# Interface edits in a minibinder designed against an L,D-transpeptidase

Target, an L,D-transpeptidase from Pseudomonadota: MPGDLHVVPDDFFLYFMLKKGMAIRYGVGVGRKDLYESGVFTVARKAKWPWWRPTNAMIQREPNKYARFRNGLKGGPNNPLGARALYLYDDDGRDTYLRIHGTNAPETIGSAVSNGCARLTNKHVKDLYDRVAIGARVYLYPKLKGP

Starting binder, 94 residues: MSKKFTKVKIGGKEFVAIPPFFNLPRIEQEIRVEMSKKERRFLYRILEEFAREYVKTGDLEKALEKARRKLAKRLGEGLADKIVREIEKVVKEE

Folding the sequences together gives this model.
């Protein structure tokens, strides 16, 4: 459907669907298998220069690295979500904590290393952000390869 | 070597994939011309037609010339040439 998003983690691409059998293709980095969840979701919220908060799991795994950010980190150049975030909710209207977002580490695009479900360069996520409507469907394909 | 304009299969269906900066905001910024809503819709259509032709034939010069003729007919020769130069820049970027 035009306006939908398809994330193909094994190929490291995200597609924004256009009319007439066309799609815009973005390179993405994806989260590790334990931080990525396949399924069909909805973009329920969008934010420019988002606040970032590590998950409880991140704090538990690496408290020396993440515990100081328990109350959040304001948007900015050191923020792991980068310049934009799209927030994915399930069919029950619950926040899944899955995000499509920018990055402060653009060198990780095209790899399976990092936080979050899908990240783009800030330049690319700004372009995507302006196209995506609240209510857009997001298809996160199974991640069958790698960590 | 990854191509910016290519055919891909997504969910078992074939699509023409295009790069992110093949879009109206970039073109308007680079040619420094503000376009009407009708002109923007027309340009979007031409960009889509260009991408299909180029993916189908692999012939950049012919695809650019087809786009140029359609643009010139509606928008005039000068603006058409500027737009085509920007399309060509997007195609040739690494």
């Amino acid at each position: 459907m035009p306006g939908d998003l398809h994330v193909v983690p094994d190929d490291f691409f995200l597609y924004f669907m256009l009319k007439k059998g066309m799609a815009i293709r973005y390179g993405v980095g994806v989260g590790r298998k334990d931080l990525y969840e396949s399924g069909v979701f909805t973009v329920a919220r969008k934010a420019k220069w988002p606040w970032w908060r590590p998950t409880n799991a991140m704090i538990q795994r690496e408290p020396n690295k993440y515990a100081r950010f328990r109350n959040g980190l304001k948007g900015g150049p050191n923020n792991p979500l980068g310049a934009r975030a799209l927030y994915l909710y399930d069919d029950d209207g619950r926040d899944t904590y899955l995000r499509i977002h920018g990055t402060n580490a653009p060198e990780t695009i095209g790899s399976a290393v990092s936080n979050g479900c899908a990240r783009l360069t800030n330049k690319h996520v700004k372009d995507l952000y302006d196209r995506v409507a609240i209510g857009a469907r997001v298809y996160l394909y199974p991640k069958l390869k790698g960590p | 070597m990854s191509k910016k304009f290519t055919k891909v299969k997504i969910g078992g269906k074939e699509f023409v994939a295009i790069p992110p900066f093949f879009n109206l905001p970039r073109i308007e910024q680079e040619i420094r011309v503000e376009m009407s809503k009708k002109e923007r819709r027309f340009l979007y259509r031409i960009l889509e037609e260009f991408a299909r032709e180029y993916v189908k034939t692999g012939d950049l010069e012919k695809a650019l010339e087809k786009a140029r003729r359609k643009l010139a007919k509606r928008l005039g020769e000068g603006l058409a040439d500027k737009i085509v130069r920007e399309i060509e820049k997007v195609v040739k970027e690494e």

The site combined an exposed strand edge (target A23–R25), a largely nonpolar patch (target H6, Y15 and M17) and a charged helix (target K123–R131). The binder's second strand paired with that edge, while its first strand covered the patch. All structures and binding effects were computed, not measured, and may be mistaken.

## The strands and adjoining loops

For the I10T/A17M design, binding probably deteriorated sharply, and the complex could not be modelled reliably. Binder I10 had covered target H6, Y15 and M17, and binder A17 had lain against target R25. Threonine may have been too polar, or methionine too bulky.

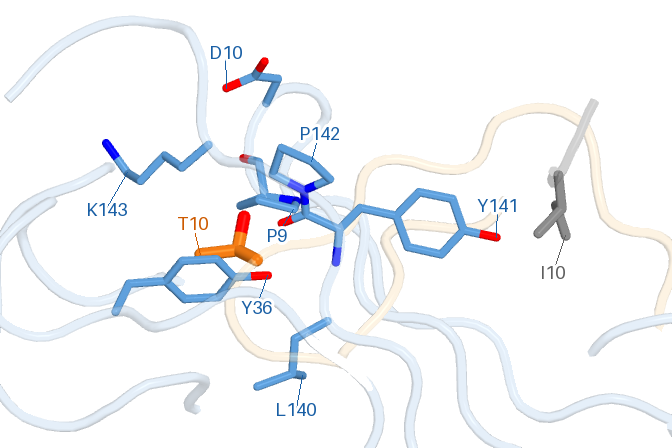
I10T laid onto the earlier pose near target P9, Y141 and P142, with the old side chain gray, the new one orange and target residues blue. Throughout, dashed lines are the polar contacts of just the one model drawn; the discussion ignores those that don't recur across predictions.

With I10V, F22D, M35L and K82S, engagement was likely enhanced, and this became the working design. Binder V10 still met target H6 and Y15 but lost M17. Binder loop residue F22 had made no lasting contact, whereas D22 touched target K123 and hydrogen-bonded to H124, plausibly suiting that basic surface. Binder L35 and S82 stayed off the interface. No edit could be credited alone.

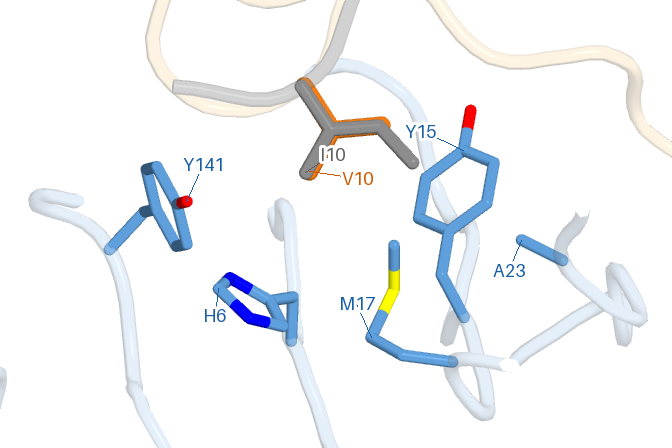
I10V with target H6, Y15 and M17.

With F15Y and P19V, predicted affinity fell steeply, and no dependable pose emerged. Binder F15 had rested against target M17 and G21, while P19 only grazed target I24 and R25. The proline may nevertheless have shaped the loop leaving the paired strand.

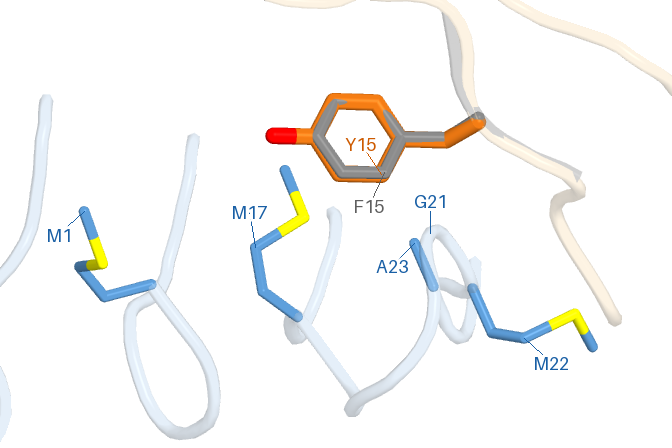
F15Y with target M17, G21 and M22.

The combination of K3R, V16M, Y44A and E48D was a major predicted setback that left the binding mode unresolved. Binder K3 had hydrogen-bonded to target R25 through backbone, and V16 had paired with target G21 and A23 while touching M22. On the binder's second helix, E48 had met target L18 and M22, and Y44 had brushed D127 and R131. Losing strand-favoring valine or shortening the helix side chains could have been responsible.

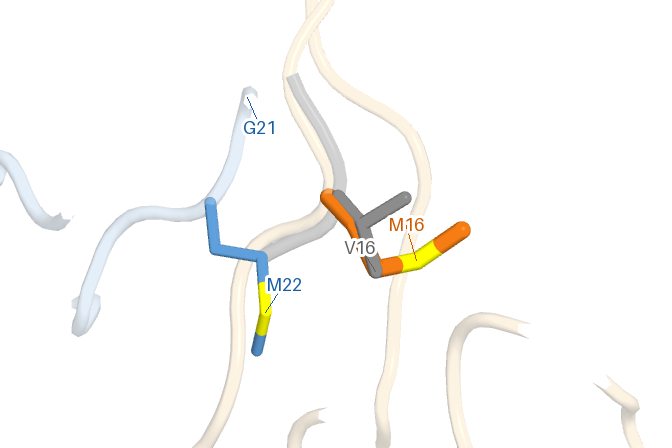
V16M with target G21 and M22.

Binding for the S2F/K3Y design seemed far weaker than for the working design, with no trustworthy placement. Binder S2 had only skimmed target F13 and R25, beside the K3 backbone bond. Two aromatic rings may have crowded this end of the chain.

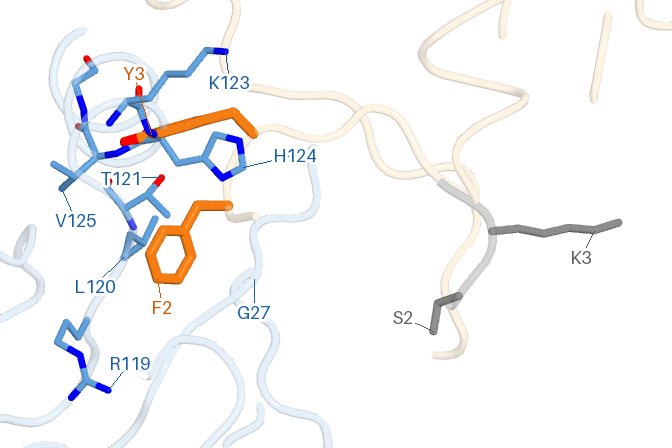
K3Y and S2F laid onto the earlier pose near target R119, K123 and H124.

For V10P with F15L, binding probably deteriorated. Binder L15 kept the contacts with target M17 and G21, but P10 retained only target Y15, losing H6. The bond from binder K3 to target R25 and the contact of binder E48 with target M22 also disappeared. Proline lacks an amide hydrogen and may have distorted the first strand.

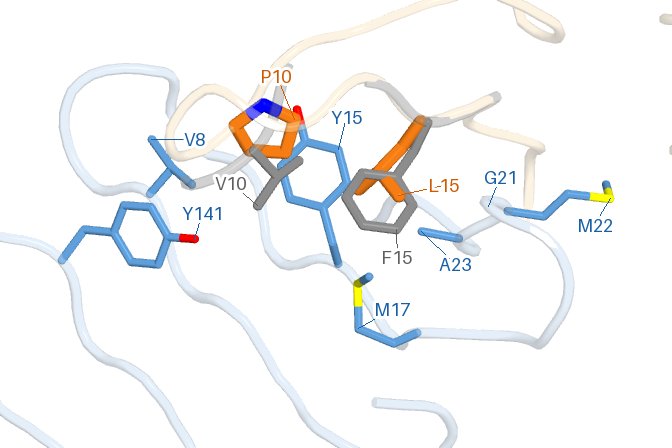
F15L and V10P with target Y15, M17 and G21.

When the binder took on F15K and A17R, engagement was likely severely impaired, and its position became uncertain. Lysine replaced a ring lying against target M17, and arginine replaced a methyl group beside target R25. Lost nonpolar contact and charge repulsion were both plausible causes.

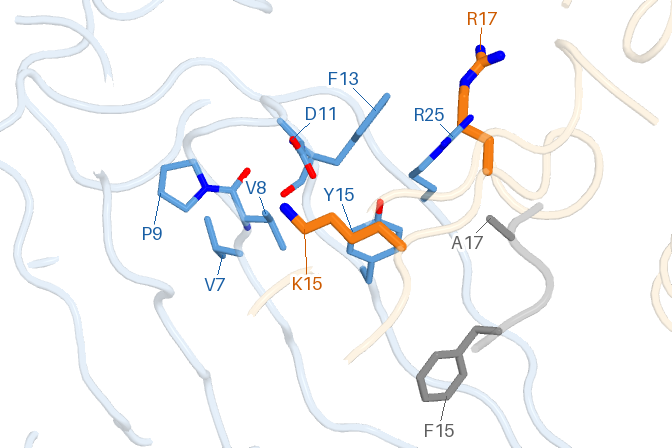
F15K and A17R laid onto the earlier pose near target F13, Y15 and R25.

With P19S and A51Q, computed affinity fell sharply, and no credible complex formed. Binder P19 had been marginal to target I24 and R25, as had helix residue A51 to target M22. Such light contacts explained little, although a second loss involving P19 again suggested a conformational role.

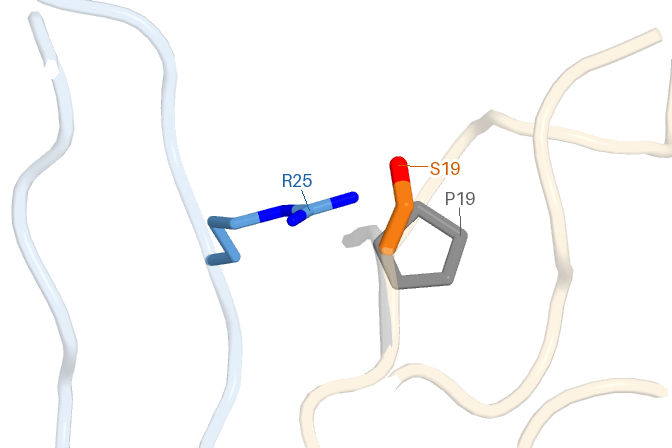
P19S with target R25.

The set F15Y, I18V, Y44K and E48Q was a predicted setback. Binder Y15 still met target M17 and G21, and V18 kept its backbone bonds to target A23 and R25 and its contact with I24. However, binder K44 made no lasting contact, and Q48 lost target L18. These helix changes may have outweighed the contacts gained by binder V10 with target M17 and binder R52 with target K20.

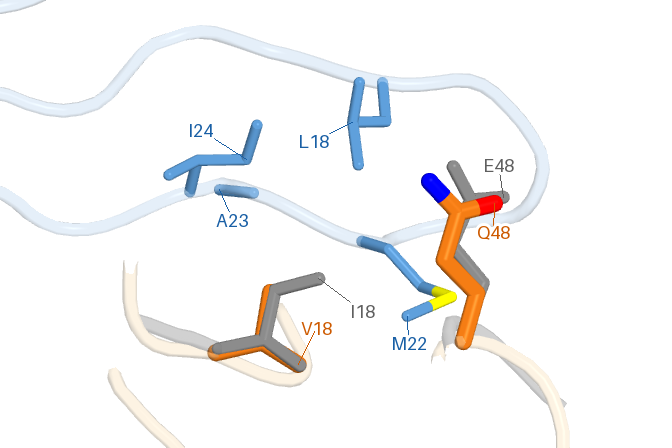
I18V and E48Q with target L18, M22 and I24.

Binding with K3S and V10S seemed much weaker than for the working design, and the pose was unreliable. Binder K3 had contributed a backbone bond, which serine could in principle retain, whereas V10 had covered target H6 and Y15. As with threonine earlier, a hydroxyl on this patch was the likelier liability.

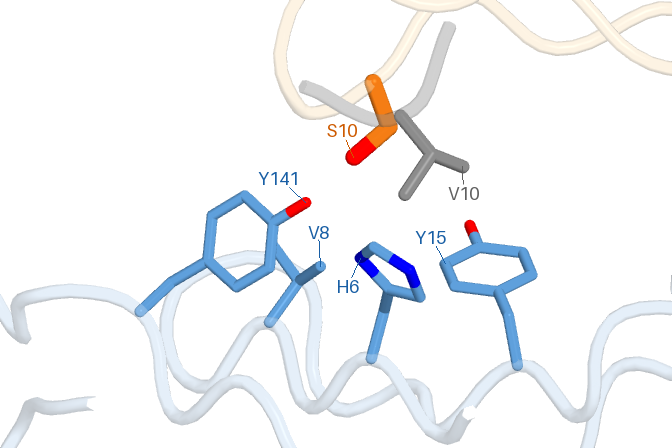
V10S with target H6, Y15 and Y141.

For I18Q with A51L, binding probably deteriorated greatly, leaving no well-defined complex. Binder I18 had paired with target A23 and R25 while its side chain met I24. Glutamine may have suited that greasy contact poorly, or leucine may have crowded target M22, which binder A51 had just reached.

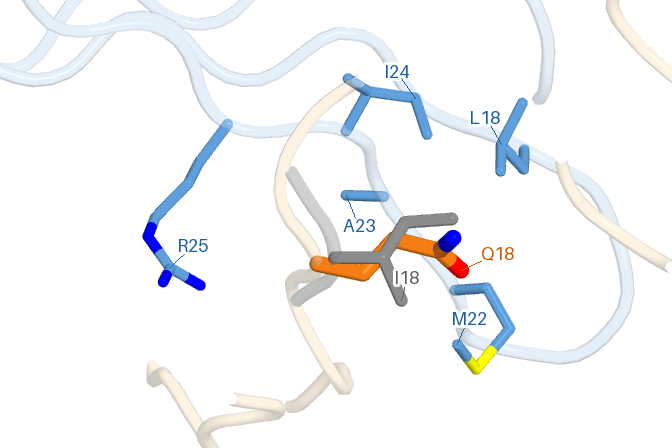
I18Q with target L18, I24 and R25.

With K3Y and K4R, engagement was likely impaired. Binder Y3 preserved the backbone bond to target R25, and R4, like K4, only brushed that residue, so the contacts did not explain the decline. Because K3Y retained a pose here, S2F became the stronger suspect in the earlier pairing.

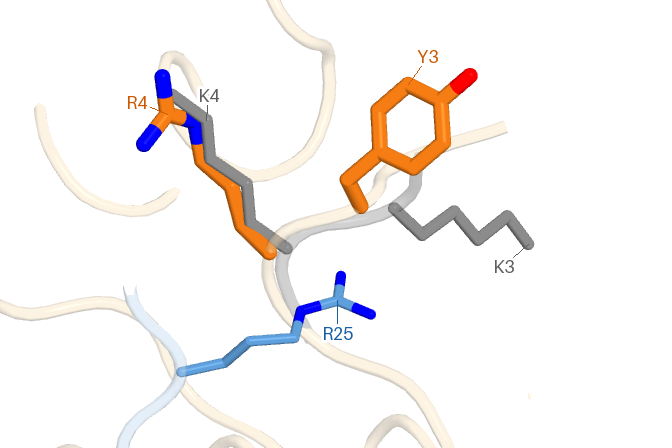
K3Y and K4R with target R25.

With F15Y and R32G, predicted affinity rose, and this became the working design. Binder Y15 kept the ring's contacts with target M17 and G21, and binder V10 regained target M17. Binder loop position 32 made no lasting contact before or after. The edits' shares were unclear, but the tolerance of tyrosine pointed to P19V as the cause of the earlier F15Y/P19V loss.

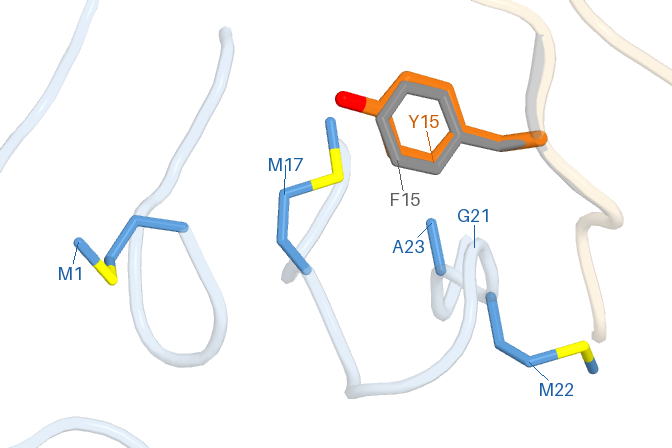
F15Y with target M17, G21 and A23.

## The charged target helix and the site's rim

The pair P20R and Y44I was a large predicted setback, with no convincing pose. Binder P20 had nestled against target Y26 and H124. Binder Y44 had by then come to touch target I24 and R131, hydrogen-bonding to the latter. Isoleucine could not supply that bond, and arginine placed a long, positive side chain where a compact ring had fitted.

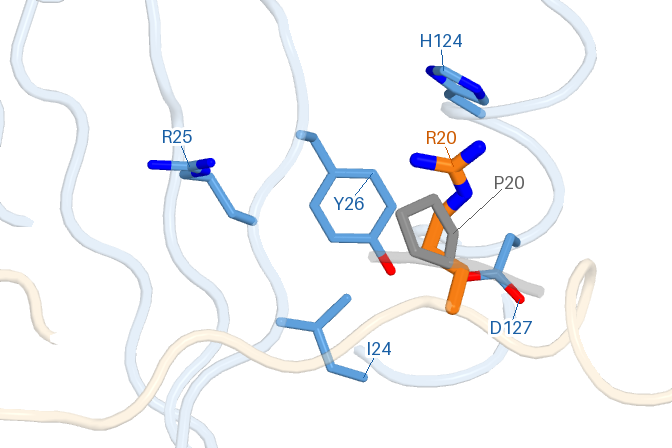
P20R with target Y26, H124 and D127.

Binding with N23G and P25D seemed stronger than for the working design, and both edits were kept. In the binder's first helix, G23 gave up a faint contact with target K123, while D25 formed a salt bridge with target K126 where proline had made no lasting contact. Target D130 gained a salt bridge from binder R40 and a hydrogen bond from binder Y44, and binder I18 reached target L18. Better charge pairing plausibly outweighed the losses: binder K3 and D22 no longer hydrogen-bonded to target R25 and H124, respectively, and binder V16 left target M22.

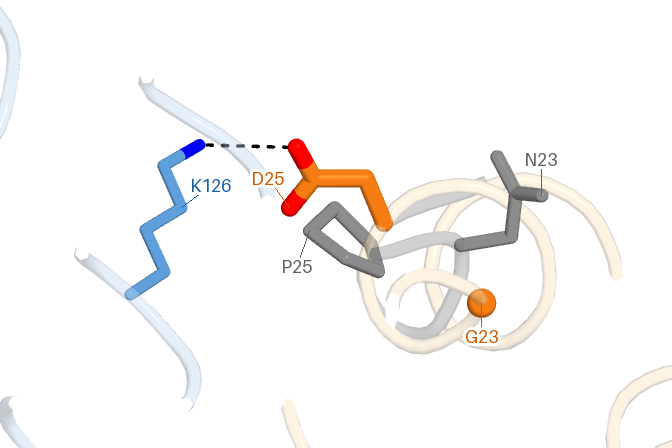
P25D and N23G near target K126, with the old binder laid onto the new pose.

For F21L with R52Y, binding probably deteriorated markedly. Binder Y52 touched target K20 and M22, removing the like-charge pairing of R52 with K20. However, binder L21 lost the light contacts of F21 with target D127 and R131, and binder I18 lost target L18. These small changes did not account for so large a drop.

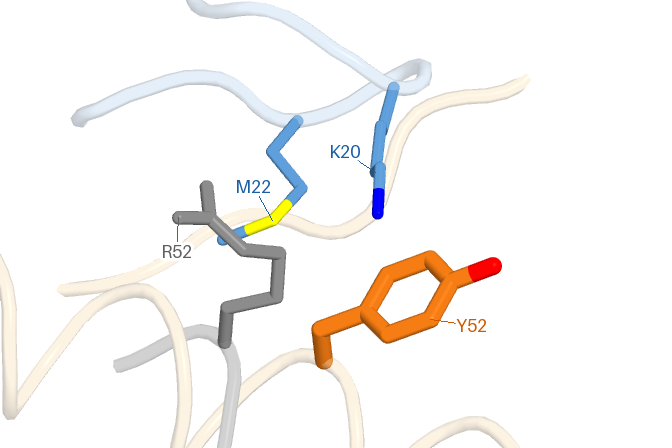
R52Y with target K20 and M22.

## The interface as a whole

The best design carried I10V, F15Y, F22D, N23G, P25D, R32G, M35L and K82S. It was predicted to bind far better than the start, through a confidently modelled interface.

Its sequence: MSKKFTKVKVGGKEYVAIPPFDGLDRIEQEIGVELSKKERRFLYRILEEFAREYVKTGDLEKALEKARRKLAKRLGEGLADSIVREIEKVVKEE

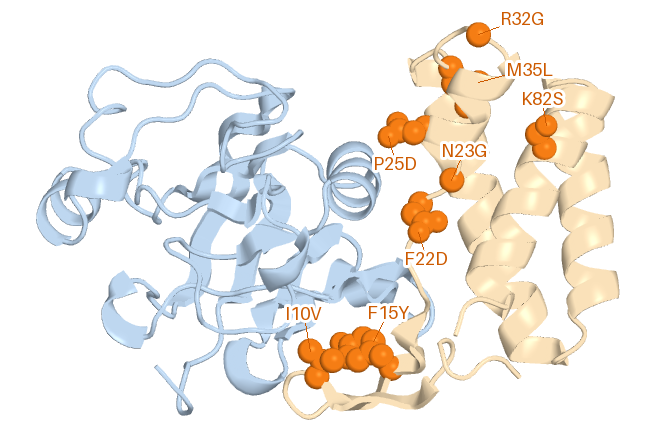
The final complex, with the target pale blue, the binder pale orange and side chains that differ from the start as orange spheres.

The predictions favored a binder strand paired through V16 and I18 with target G21, A23 and R25, with small A17 beside target R25 and nonpolar I18 against target L18 and I24. The patch around target Y15 and M17 suited branched nonpolar residues at binder positions 8 and 10 and an aromatic ring at 15. Prolines at binder positions 19 and 20 appeared worth keeping, with P20 meeting target I24, Y26 and H124.

Along the target helix, the predictions favored complementary chemistry: binder D22 and D25 near target K123 and K126, binder R40 and Y44 at target D130, and binder E48 at target R131. They disfavored designs with polar residues or proline at binder position 10, positive charges at 15 and 17, glutamine at 18, or replacements for either loop proline or Y44. Because edits always came in groups, these single-position preferences remained inferences.